# Swaps in a minibinder against ribosomal protein eL31

The target was large ribosomal subunit protein eL31 from Candidatus Bathyarchaeota archaeon.

Target sequence: MSSSEEKIIKESLVILPLRKAFRWSRANRVPSAIRNIKKYVKRHFKVGNHQIIISQKLNEMLWYRGKKKILRKIKVLIQQTDKQIIKVLPVK

Starting binder sequence: QEMSMEEIFKKQEKRLIKKMKKKPSESVKKQLEILEKIKKIILKNANEKGAQHLEKIMGEDEDEVPEVNFSKESLGGSEELKNLLIELAANQ

All structures and outcomes here were computed, and none was tested in the lab.

## Trial 1: E62L + A90V

This pair was predicted to impair binding severely, so the starting design stayed the running best. The binder's loop residue E62 had made a backbone hydrogen bond to target R19, while A90, in its fourth helix, grazed target K75, V91 and K92. The variant could not be placed reliably. Losing a negative charge near arginine or putting a beta-branched residue in a helix might have been responsible.

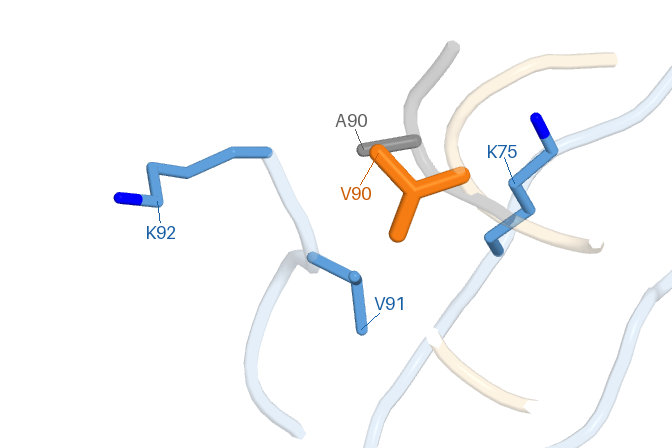
Binder swap A90V, with the old side chain in gray, the new one in orange, and target K75, V91 and K92 in blue. The close-ups each come from a single predicted structure, whose polar contacts are dashed; the description keeps to bonds found in a majority of the models.

## Trial 2: A89S

A89S alone was expected to hurt badly and was dropped. In the binder's fourth helix, A89 had rested against target L13 and made a backbone hydrogen bond to target K75. Serine added just a hydroxyl, yet no convincing complex emerged, suggesting that a polar group was poorly suited to the spot beside that leucine.

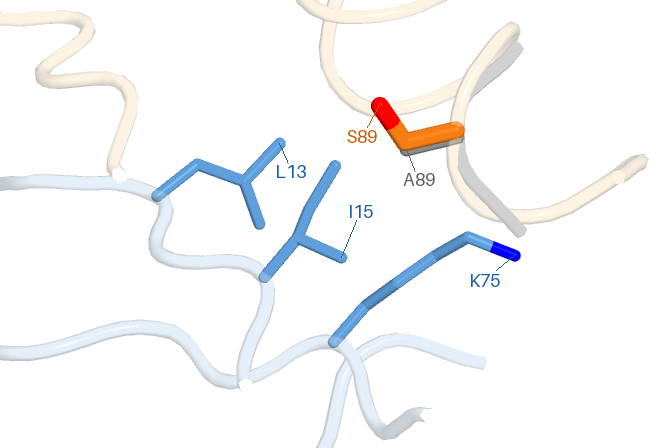
Binder swap A89S with target L13, I15 and K75.

## Trial 3: E64Y + A90L

Predicted binding fell sharply with these swaps, and neither was kept. Both binder positions had been peripheral, with loop residue E64 brushing target R19 and A90 skimming target K75, V91 and K92. With larger side chains at both, the binder's placement became uncertain. Such faint original contacts did not explain so large a loss.

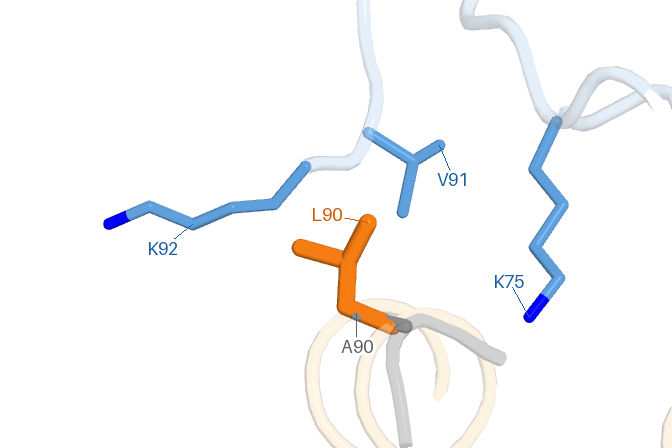
Binder swap A90L, overlaid on the earlier design's pose, with target K75, V91 and K92.

## Trial 4: E55G + E67Q

This pair was predicted to improve binding and became the running best. On the binder's strand, E67 had lain against target V14 and H44, hydrogen bonding to the histidine. Q67 kept V14, but now met target F45 and hydrogen bonded to target Y40. Binder N69 also gained a hydrogen bond to target S12.

A neutral amide may have suited this largely nonpolar, aromatic patch better than a charge. Position 55, in the binder's third helix, had no consistent target contact before or after, though its contribution could not be separated out.

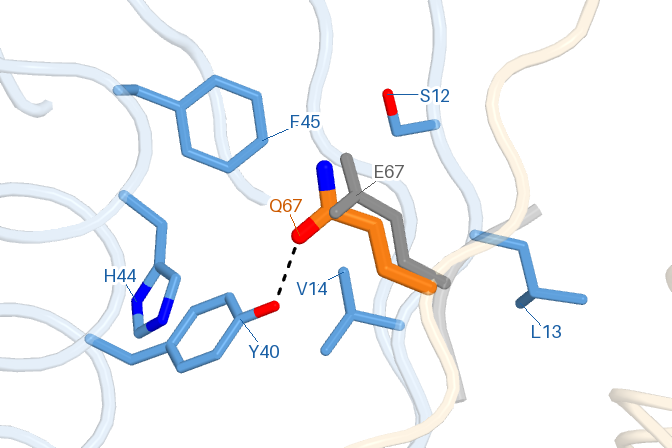
Binder swap E67Q with target S12, L13, V14, Y40, H44 and F45.

## Trial 5: P66I + F70R

Together, these swaps were expected to hurt greatly and were discarded. Binder P66, on the strand, had paired backbone to backbone with target I15 and leaned on it. In the following loop, F70 had paired likewise with target E11 while touching E11 and L13. The variant had no dependable pose. Placing charged arginine against leucine was a plausible cause, but neither swap was tested alone.

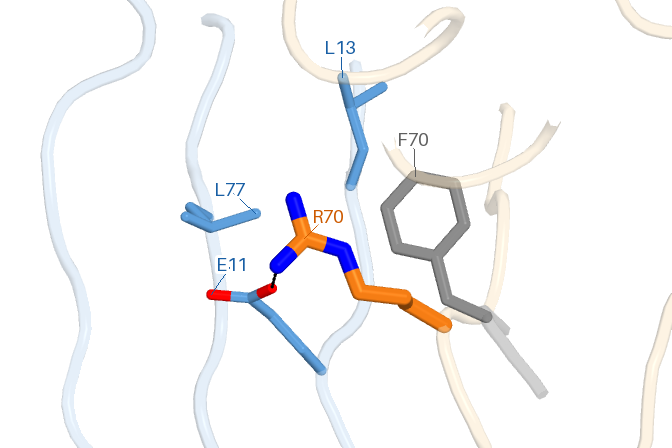
Binder swap F70R with target E11, L13 and L77.

## Trial 6: I57W + N69S

A steep loss in predicted binding left the running best unchanged. I57, in the binder's third helix, had nestled against target L13, and strand residue N69 had hydrogen bonded to target S12. Tryptophan may have been too bulky, or serine too short to preserve that bond. The new complex was too uncertain to distinguish these ideas.

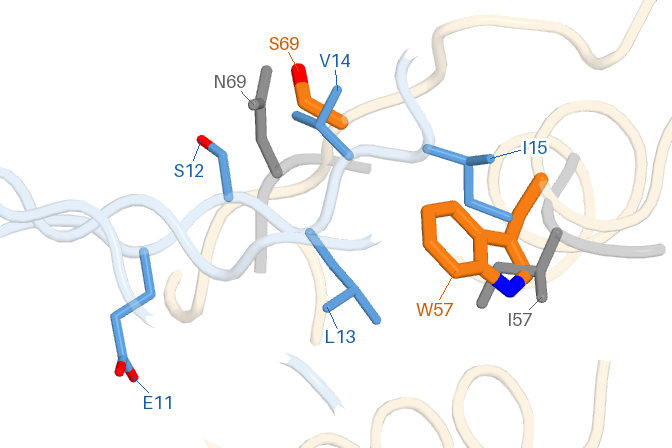
Binder swaps I57W + N69S with target E11, S12, L13, V14 and I15.

## Trial 7: K82F

K82F was predicted to impair binding and was not retained. This lysine in the binder's fourth helix had formed a salt bridge with target E11. Phenylalanine instead lay against target E11 and S12, and the binder shifted.

The backbone pairing with target I15 passed from binder P66 to V68. Binder V65 left target L16 and Y40 for K73, and binder Q67 reached target P17. The salt bridge had probably helped hold the strand in register.

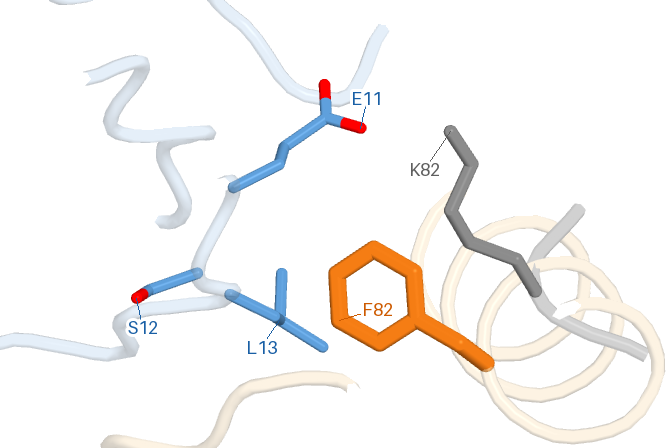
Binder swap K82F with target E11, S12 and L13.

## Trial 8: Q67E + Q92R

This combination was expected to hurt considerably and was set aside. Back on the binder's strand, glutamate kept the contact with target V14 and the hydrogen bond to Y40, but lost target F45. At the binder's tail, R92 preserved the backbone hydrogen bond to target K75 while bringing a positive charge near target K73. Lost packing and repulsion could each have contributed.

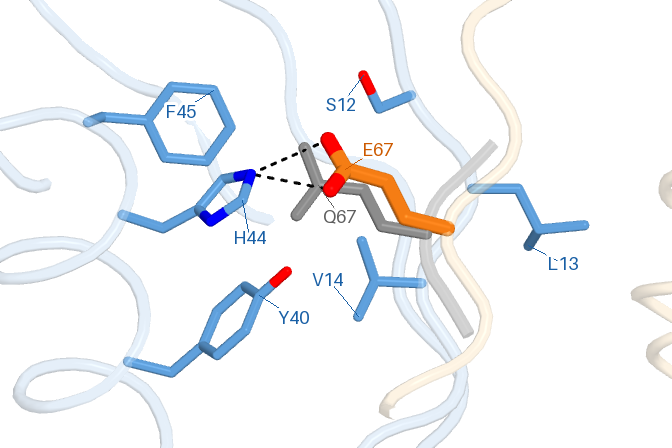
Binder swap Q67E with target S12, L13, V14, Y40, H44 and F45.

## Trial 9: V65L + L85K

Binding was predicted to suffer heavily, so both swaps were rejected. The binder's loop residue V65 had fitted against target L16, P17 and Y40, while L85, in its fourth helix, lightly touched target L13. No trustworthy arrangement was found afterward. Leucine may have fitted the first patch poorly, or lysine may have brought charge too near a hydrophobic surface.

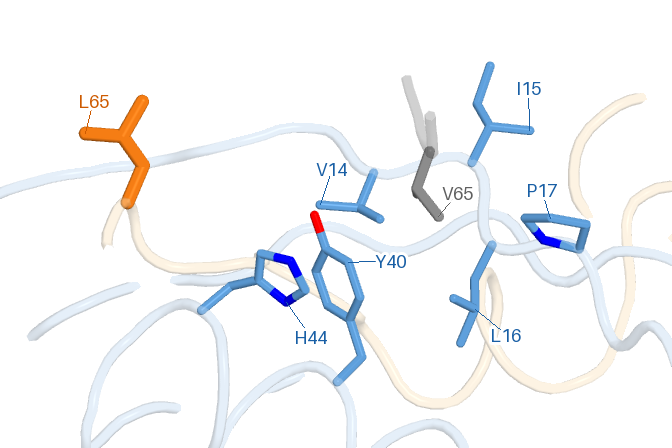
Binder swap V65L, overlaid on the earlier design's pose, with target V14, I15, L16, P17, Y40 and H44.

## Trial 10: Q67V + A89S

These swaps were predicted to impair binding greatly and went no further. The binder had no well-defined position on the target. Valine could not supply Q67's side-chain hydrogen bond to target Y40, and serine again replaced the alanine that had met target L13. Since A89S alone had been very costly in the starting design, the trial said little about valine.

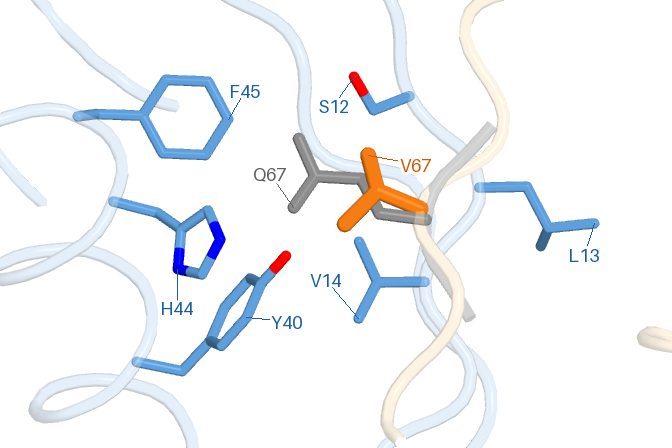
Binder swap Q67V with target S12, L13, V14, Y40, H44 and F45.

## Trial 11: Q12N + E62F

This combination was expected to help, and both swaps joined the running best. Position 12, in the binder's first helix, made no lasting target contact as either amide. In the binder's loop, E62 by now only grazed target R19, and F62 did the same. The contacts did not account for the gain, and neither swap could be credited individually.

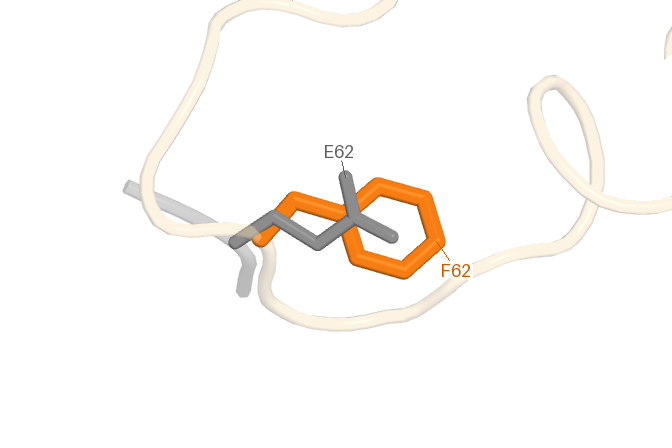
Binder swap E62F, with no target residue near enough to be drawn.

## Trial 12: A89Y

With A89Y, predicted binding dropped steeply, and alanine stayed. Binder A89 had still been touching target L13, with a backbone hydrogen bond to target K75, whereas the tyrosine variant could not be positioned with confidence. Taken with the serine result, this suggested a snug site that favored a side chain both small and nonpolar.

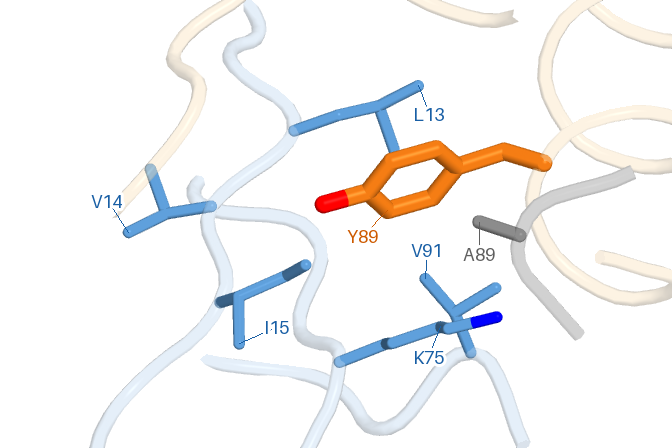
Binder swap A89Y with target L13, V14, I15, K75 and V91.

## Trial 13: A90K + Q92S

The pair was expected to hurt and was not carried forward. Binder A90 had by now settled against target V91, and the longer lysine reached target K92 as well. Meanwhile, binder Q92's backbone hydrogen bond to target K75 gave way to a glancing touch from serine. That loss, or placing lysine beside lysine, may have outweighed the extra packing.

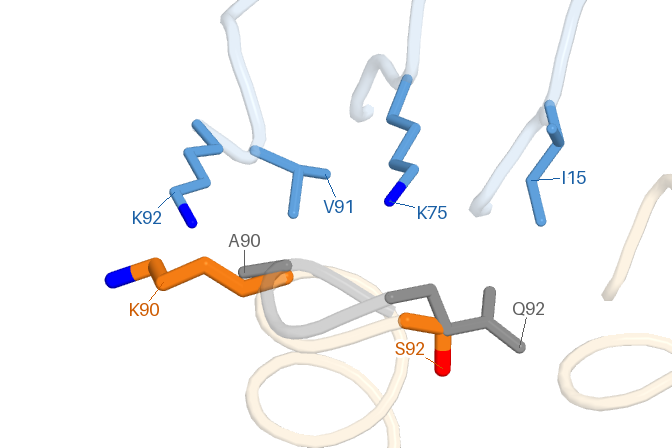
Binder swaps A90K + Q92S with target I15, K75, V91 and K92.

## Trial 14: P66V

P66V was predicted to improve binding and entered the running best. On the binder's strand, valine retained proline's backbone pairing and packing with target I15. Elsewhere, binder F62 gained contact with target K73, and binder F70 with target S12.

Valine favors strands far more than proline does, so it may have let the whole segment lie better along the target. Because isoleucine shares that preference, F70R now looked the likelier source of trouble in trial 5.

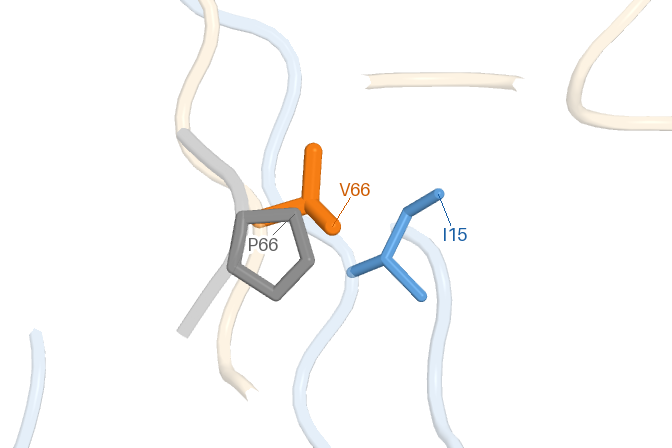
Binder swap P66V with target I15.

## Trial 15: F62L + K82E

These swaps were expected to hurt severely, and the running best stood. Binder F62 had lain against target R72 and K73, but leucine only brushed them and target P17. K82E replaced the salt bridge to target E11 with neighboring negative charges. Binder F70 also lost target S12, and binder I86 lost target V91. Repulsion was a likely factor, consistent with the value of lysine in trial 7, although losing the ring may also have mattered.

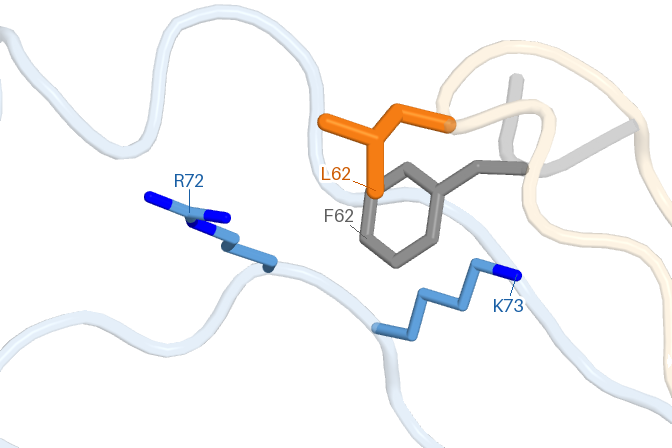
Binder swap F62L with target R72 and K73.

## Trial 16: F62Y + V68A

Predicted binding declined with this pair, and neither swap was adopted. Tyrosine gave up F62's packing against target R72 and K73, merely skimming target P17 and K73. On the binder's strand, A68 kept valine's backbone pairing with target L13, while farther away binder I86 lost target V91. The added hydroxyl may have displaced the ring, or alanine may have made the strand less stable.

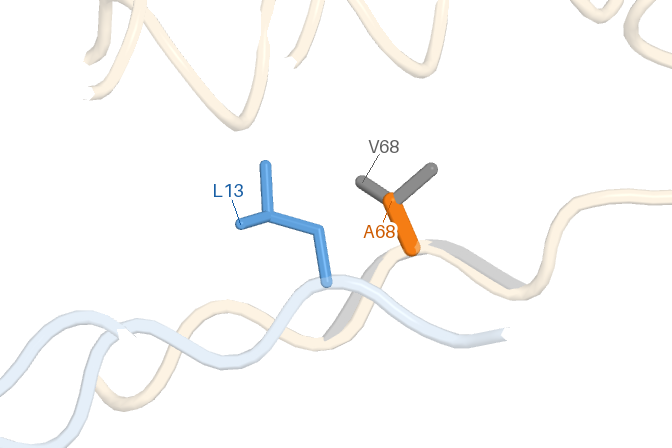
Binder swap V68A with target L13.

## The overall best: Q12N + E55G + E62F + P66V + E67Q

The design from trial 14 finished best. It was predicted to bind far better than the start, and its interface was modelled with confidence.

Final binder sequence: QEMSMEEIFKKNEKRLIKKMKKKPSESVKKQLEILEKIKKIILKNANEKGAQHLGKIMGEDFDEVVQVNFSKESLGGSEELKNLLIELAANQ

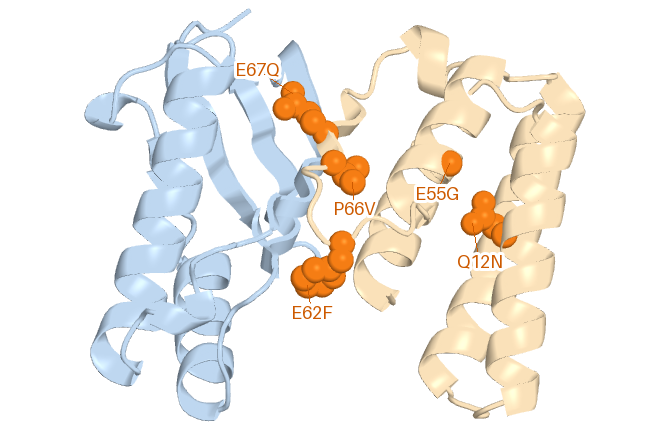
The final complex, with the target in pale blue, the binder in pale orange, and side chains that differ from the start as orange spheres.

## What this target wanted from a binder

The predictions favored an extended segment in which binder V66, V68 and F70 paired backbones with target I15, L13 and E11. Strand-friendly valine beat proline at 66. Alongside, the best design set hydrophobic V65 against target L16, P17 and Y40, and used the neutral amides Q67 and N69 to hydrogen bond to target Y40 and S12.

Target L13 was surrounded by the binder's nonpolar I57, F70 and A89, while binder I86 covered target L77 and V91. Single swaps supported a small nonpolar residue at binder position 89 and a positive one at 82, opposite target E11. Phenylalanine at 62, against target R72 and K73, and glutamine at 67 and 92 were supported only by paired swaps.

The predictions argued against polarity or bulk at binder position 89 and against removing the charge at 82. More tentatively, they disfavored enlarging binder A90, putting charges near target L13, and facing target E11, K73 or K92 with a charge of the same sign.